Mutating a minibinder against elongation factor P

The target was elongation factor P from Novosphingobium, or possibly one domain of it: MLLLVAGVNPALAGPEGPAFTLRRGDYTCELPGHALTTAGIAQPQEDFTIRQGSIYSTSAGRGTYLATGDEIVMTTGPKKGEKYKRVSENYLRKLTRDGGESNLRCIRKVLNNNG

The starting binder was: NNKKSNLSRSQLLSFVRYMLKQVEGLVEGEEEEDEDGMSKAELKKFLRELKPAIKKIVNKYIEKNVDPKKSKLIKEYKKIASKEIDKFFAKYLN

Predicted structure:
């Protein structure tokens, strides 16, 4: 059985691990395109913004999230119960309710767009 | 299978503290922010919801990392974790 939570090894549990929080910014979510040239298929109802600390917000309100290693769990608010795997600093993959991987990816916008 | 090492008590407490430290960061960070900072009532509402959420996460962690035949150890670990979580949240909800 493999541990699903990275960074919880007590021998390596010092404070030098990656930050608990997601990078702040707007995360836009999409399903994969179908053709070689097709951009992702936007899923704006899945979009969210990461605020300071462990706060996220959507058009429906805000809530909290917690990290369990590479996994993120939305713990309160409109997305309560939703889970993601941290693929990279700007790239999350949504997980299914049972912990498998879905096709939905949420990507942090890294441009200087404030709007 | 049943002979695999089980989660130790110190590993359990390290995971519990890892989860609780994130809540501590939330409380400290929100007090320093401007309009995105929460009212005291809103923060308390989130903390009330976070407490059982953390217990659920920790309970699943215990179940995944302890031999399922060791039902007494699993129950003991859940009790230890719950007490630690309750003690932490008492600082903010009382």
């Amino acid at each position: 059985m493999l541990l699903l939570v990275a960074g919880v090894n007590p021998a390596l549990a010092g404070p030098e691990g990656p930050a608990f929080t997601l990078r702040r910014g707007d995360y836009t979510c999409e399903l994969p395109g179908h053709a070689l040239t097709t951009a992702g298929i936007a899923q704006p109802q899945e979009d969210f913004t990461i605020r300071q600390g462990s706060i996220y917000s959507t058009s429906a309100g805000r809530g909290t999230y917690l990290a369990t290693g590479d996994e993120i769990v939305m713990t309160t608010g409109p997305k309560k119960g939703e889970k993601y795997k941290r693929v990279s600093e700007n790239y999350l993959r949504k997980l299914t309710r049972d912990g498998g991987e879905s096709n939905l990816r949420c990507i942090r916008k890294v441009l200087n767009n404030n709007g | 299978n049943n002979k695999k090492s089980n989660l130790s008590r110190s590993q359990l407490l390290s995971f519990v503290r890892y989860m609780l430290k994130q809540v501590e960061g939330l409380v400290e960070g929100e007090e320093e922010e401007d309009e995105d900072g929460m009212s005291k009532a809103e923060l308390k509402k989130f903390l009330r919801e976070l407490k059982p959420a953390i217990k659920k996460i920790v309970n699943k962690y215990i179940e995944k990392n302890v031999d399922p035949k060791k039902s007494k150890l699993i129950k003991e670990y859940k009790k230890i974790a719950s007490k630690e979580i309750d003690k932490f949240f008492a600082k903010y909800l009382n």

All structures and outcomes here were computed predictions rather than measured results.

The first mutant carried E30→R, D36→I and E49→M, and the modelled interface deteriorated sharply. In the starting binder, loop residue D36 formed a salt bridge with target R51, E49 in helix 2 lay against target T76, and E30 in helix 1 grazed target Q52. The mutant could not be placed reliably, perhaps because losing three acids suited an arginine-bearing surface poorly.

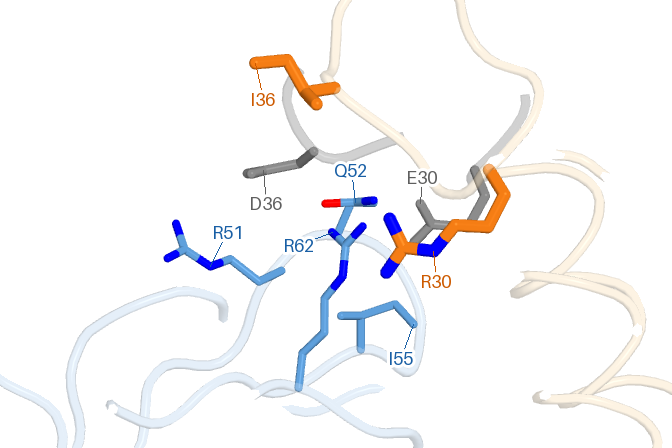
E30→R and D36→I laid onto the earlier pose near target R51, Q52, I55 and R62, with old side chains gray, new ones orange and target residues blue. Throughout, dashed lines are the polar contacts of just the one model drawn; only those that persist from model to model count as bonds in the text.

The calculation favored the mutant with K21→A, G29→A and I54→V, which became the best design so far. In helix 1, position 21 had no steady contact before or after, while A29 brushed target G53 as well as Q52. In helix 2, V54 touched target L66 more lightly than isoleucine had. These contacts hardly explained the gain, although alanine may have steadied helix 1.

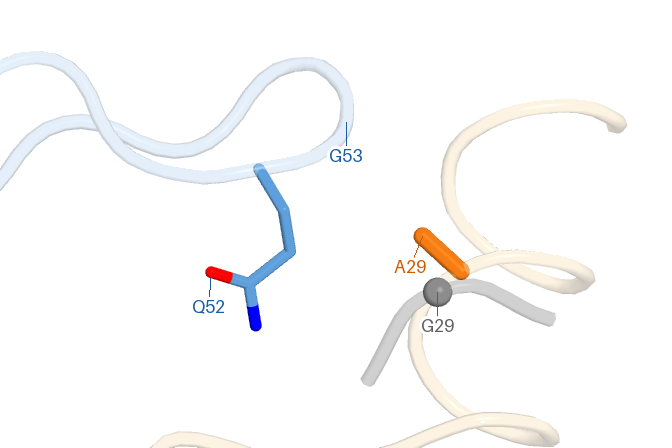
G29→A beside target Q52 and G53.

Adding F46→Q, E49→T and L50→Y was predicted to destabilize the complex greatly. On helix 2, F46 had covered target R62, G63, T64 and T76, E49 had met target T76, and L50 had nestled among target T64, L66, T75 and T76. No dependable pose emerged. Replacing a ring with a polar amide while enlarging its neighbor plausibly disrupted this packing.

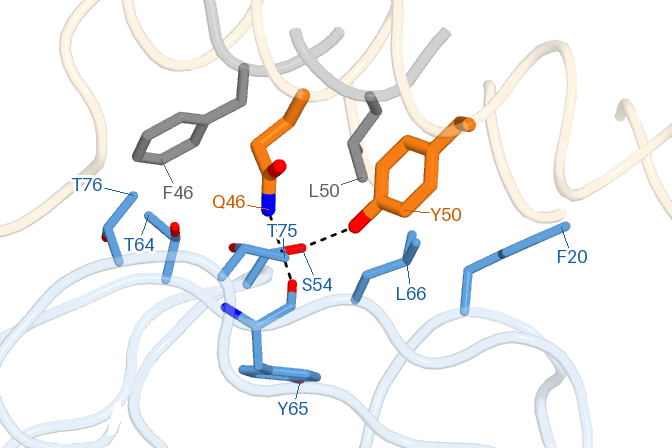
F46→Q and L50→Y with target T64, L66, T75 and T76.

L26→P, L50→A and I57→V were expected to hurt badly. The binder shifted, with P26 meeting target G53 and I55 where leucine had met S54, I55 and T64. A50 kept only a faint contact with target T76, and V57 remained marginal beside target L66 and T68. Proline may have distorted helix 1, and alanine was probably too short to fill the space L50 had occupied.

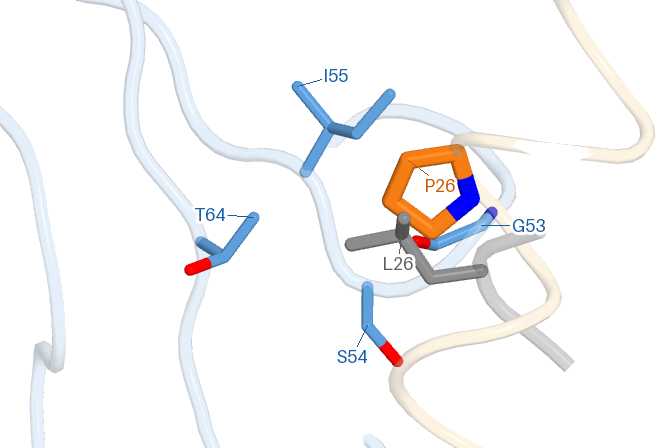
L26→P near target G53, S54, I55 and T64.

With A29→E, E49→Y and V54→F, the modelled interface deteriorated severely. A29 had skimmed target Q52 and G53, E49 had rested on target T76, and V54 had just reached target L66. All three replacements were larger, so crowding was possible, but the mutant's placement was too uncertain to tell.

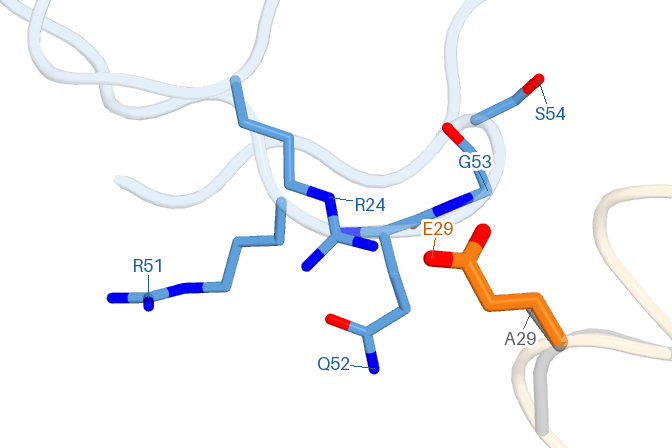
A29→E laid onto the earlier pose near target R51, Q52 and G53.

E30→D, F46→Y and A53→Q were disfavored by the calculation. In a shifted pose, the shorter D30 lost light contacts with target Q52 and I55. Y46 stayed against target G63, T64 and T76 and hydrogen-bonded to the R62 backbone, while binder Q53 still met target T75. A new hydrogen bond was thus not enough to carry the combination.

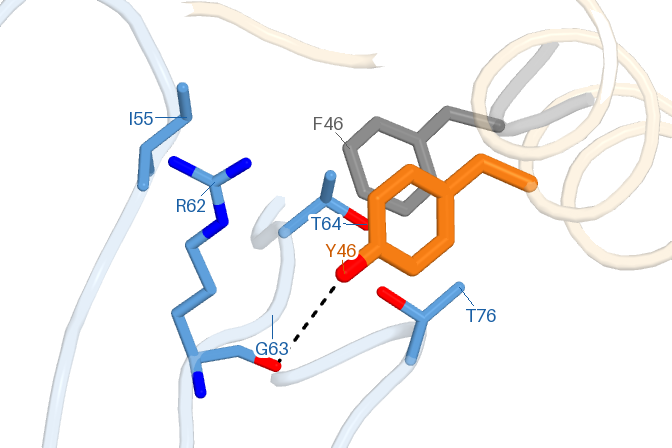
F46→Y among target R62, G63, T64 and T76.

A large destabilization was predicted for S14→W, F46→R and I57→P, and the model found no trustworthy arrangement. S14 in helix 1 had made no lasting contact. Arginine at position 46 may have been repelled by target R62, and proline could have broken helix 2 where it passed target L66, T68 and T75.

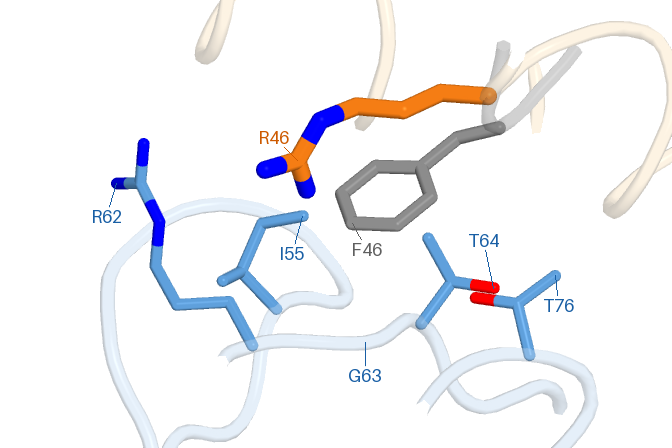
F46→R laid onto the earlier pose near target R62, T64 and T76.

The calculation strongly disfavored Y18→R, Q22→G and F46→L. On helix 1, Y18 and Q22 had both leaned on target F20 and hydrogen-bonded to the target backbone, at G69 and A67 respectively. The mutant had no reliable pose. Losing these anchors was a likely cause, though it could not be separated from losing the ring at position 46.

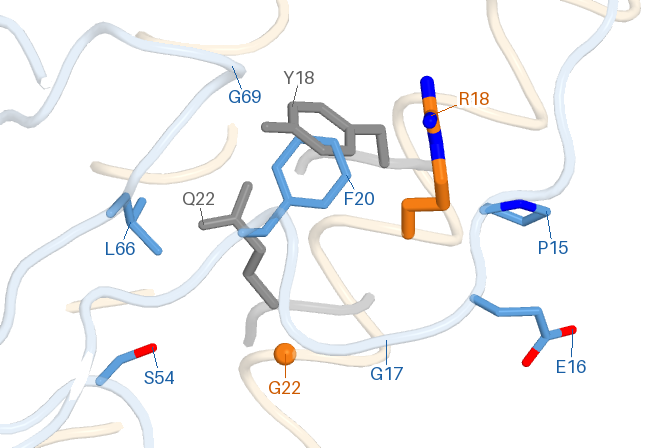
Y18→R and Q22→G with target F20, L66 and G69.

L26→N, A29→N and D36→S made the modelled interface much worse. N26 hydrogen-bonded to the backbone of target S54 but gave up I55 and T64. N29 lay against target Q52, and S36 kept a backbone hydrogen bond to target R62. Elsewhere, binder Y18 moved its hydrogen bond from target G69 to A67, and binder Q22 left target F20. A polar contact at position 26 seemed a poor substitute for hydrophobic packing.

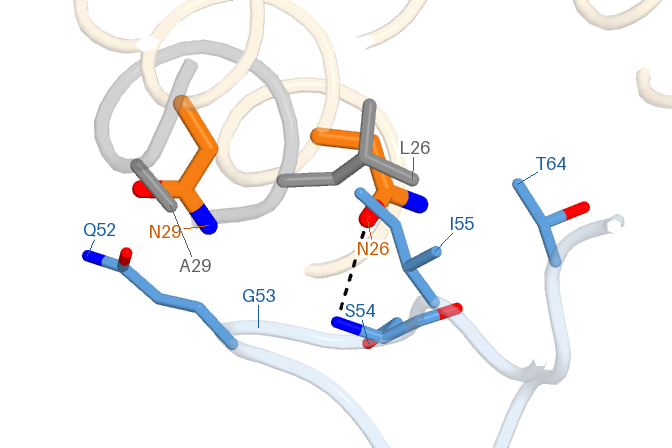
L26→N and A29→N beside target Q52, S54, I55 and T64.

The mutant with S14→N, L26→A and L50→K was expected to hurt binding greatly, and it could not be positioned with confidence. Alanine presumably covered less of target I55 and T64 than L26 had, while K50 would have brought a charge against the nonpolar target L66.

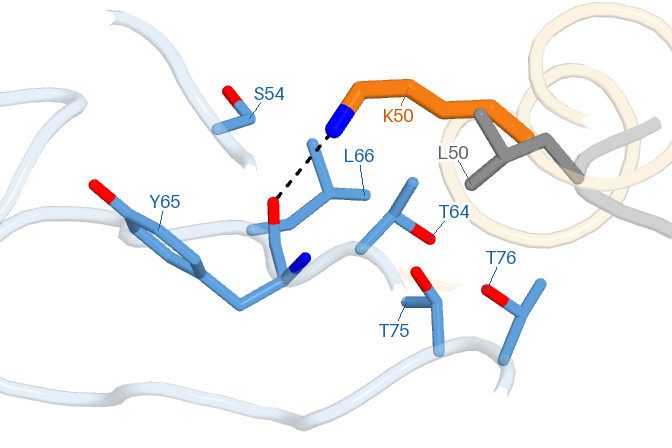
L50→K near target T64, L66, T75 and T76.

Q22→K, F46→L and S71→E were predicted to destabilize the complex severely, leaving no credible pose. S71 in helix 3 had lacked a steady partner, so suspicion fell on the other two mutations. Lysine may not have reproduced the bond from the Q22 amide to the backbone of target A67, and leucine may have fitted less well than a flat ring over target G63 and T64.

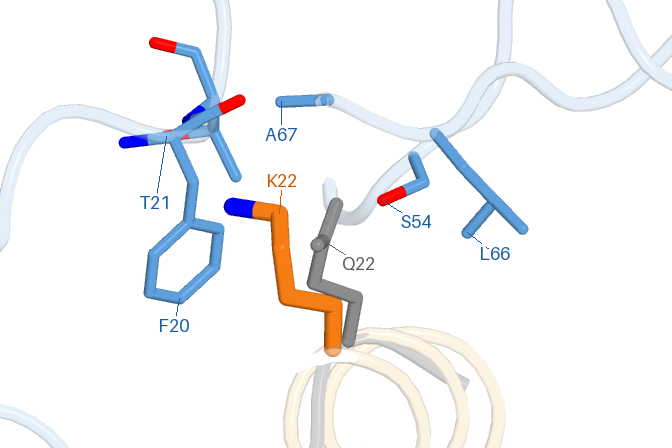
Q22→K laid onto the earlier pose near target F20, L66 and A67.

The modelled interface deteriorated steeply with Y18→F, Q22→E and E42→R. New contacts could not be assigned, but the chemistry suggested a cost for each mutation. F18 lacked the hydroxyl that had bonded to target G69, and E22 lacked an amide to donate a hydrogen bond to target A67. R42 reversed the charge of a helix 2 residue that had formed a salt bridge with target R62.

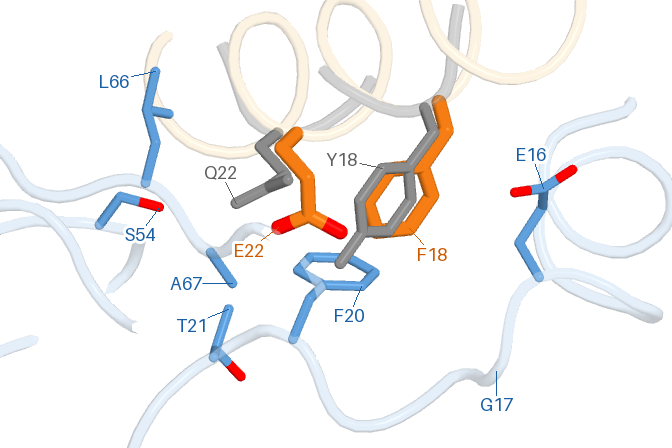
Y18→F and Q22→E laid onto the earlier pose near target F20, L66 and A67.

Y18→L, E24→R and E49→D were expected to hurt. L18 contacted target E16 and F20 but could not hydrogen-bond to G69. The shorter D49 scarcely reached target T76, and binder M19 lost target L66. Position 24 had no steady contact in either form, so the losses at positions 18 and 49 were the likelier explanation.

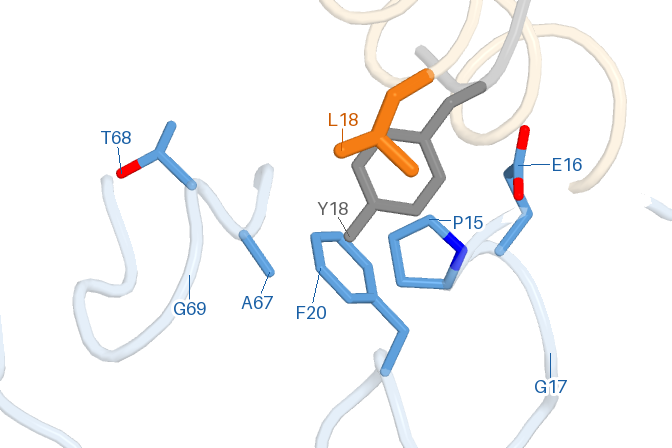
Y18→L with target E16, F20 and G69.

L26→F, G37→K and F46→H were predicted to stabilize the complex, and this mutant became the best design so far. F26 stayed against target I55 and T64 and added a main-chain hydrogen bond with target G53. H46 traded broad packing for a focused contact and hydrogen bond with target T76, while loop residue K37 only grazed target R62.

Binder Y18 also gained hydrogen bonds to the backbone of target F20 and A67, and a contact with T68. Together the gains apparently outweighed the separation of binder M19, M38 and E42 from target L66, I55 and R62, respectively, although no single mutation could be credited.

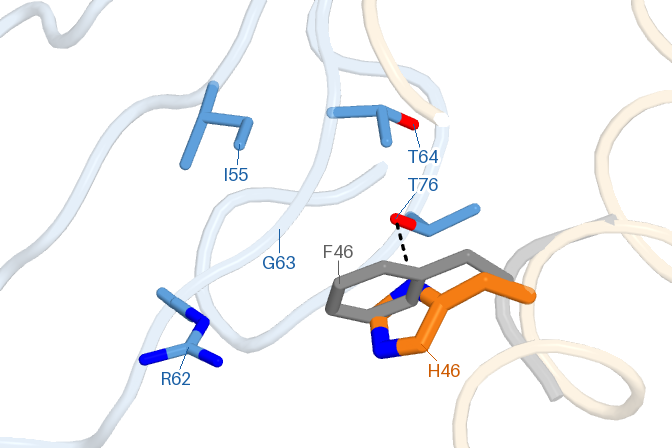
F46→H near target R62, G63, T64 and T76.

On this new background, the calculation disfavored S14→E, E33→S and K60→S. Position 14 still had no steady partner, and loop residue 33 lost its salt bridge with target R51. As the binder shifted, its E30 also lost a salt bridge with target R62 and its Q22 left target T21, though its M19 regained target L66. Removing the positive charge of K60 from beside target K83 evidently did not compensate.

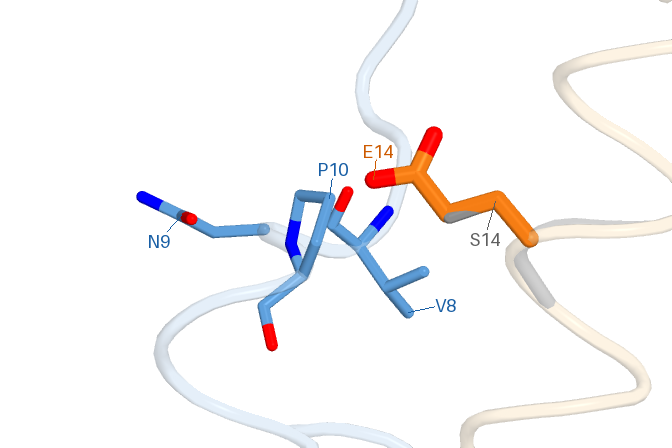
S14→E near target V8, N9 and P10, with the old binder laid onto the new pose.

When S14→E and E33→S were combined with P52→V instead, the modelled interface again deteriorated. Positions 14 and 52 made no steady contact before or after, and the bridge to target R51 disappeared once more. Binder Y18 lost its hydrogen bond to target F20, and binder Q22 its contact with target T21. The repeated result suggested that E33 mattered, but S14→E was present both times and could have contributed.

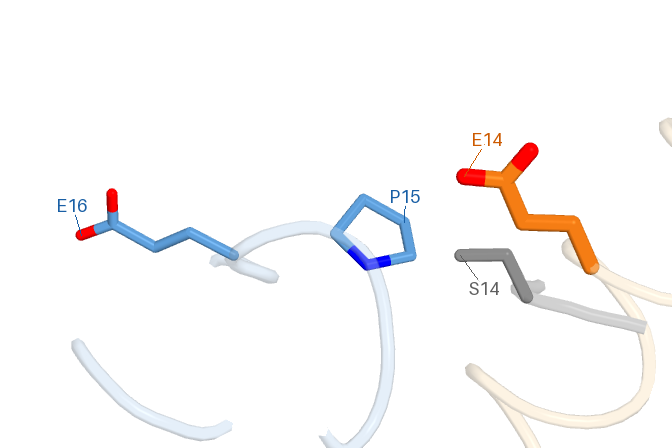
S14→E near target P15 and E16.

The best design overall carried K21→A, L26→F, G29→A, G37→K, F46→H and I54→V, and its confidently modelled interface improved on the start: NNKKSNLSRSQLLSFVRYMLAQVEGFVEAEEEEDEDKMSKAELKKHLRELKPAVKKIVNKYIEKNVDPKKSKLIKEYKKIASKEIDKFFAKYLN

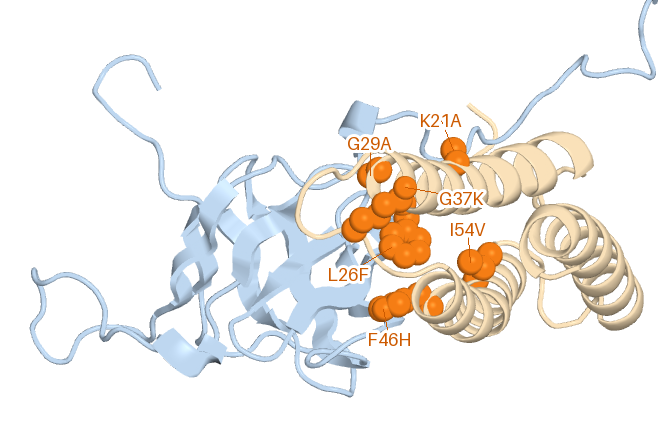
The whole final complex, with the target pale blue, the binder pale orange and side chains that differ from the start as orange spheres.

The predictions favored a binder that covered the target strands around I55, T64, L66, T75 and T76 with two helices. Because mutations always came in groups, the preference at each position remained an inference. On helix 1, the favored designs kept Y18 and Q22 to hydrogen-bond to the target backbone, and a large hydrophobic side chain, leucine or phenylalanine, at position 26. On helix 2, they had phenylalanine or histidine at 46, glutamate at 49 to reach target T76 and, in the best design, K80, and leucine at 50. Acids at binder positions 30, 33 and 36 complemented target R51 and R62. The predictions disfavored combinations that removed these acids, replaced Y18 or Q22, put small or polar residues at 26 or 50, placed arginine at 42 or 46 near target R62, or introduced proline into the contacting helices.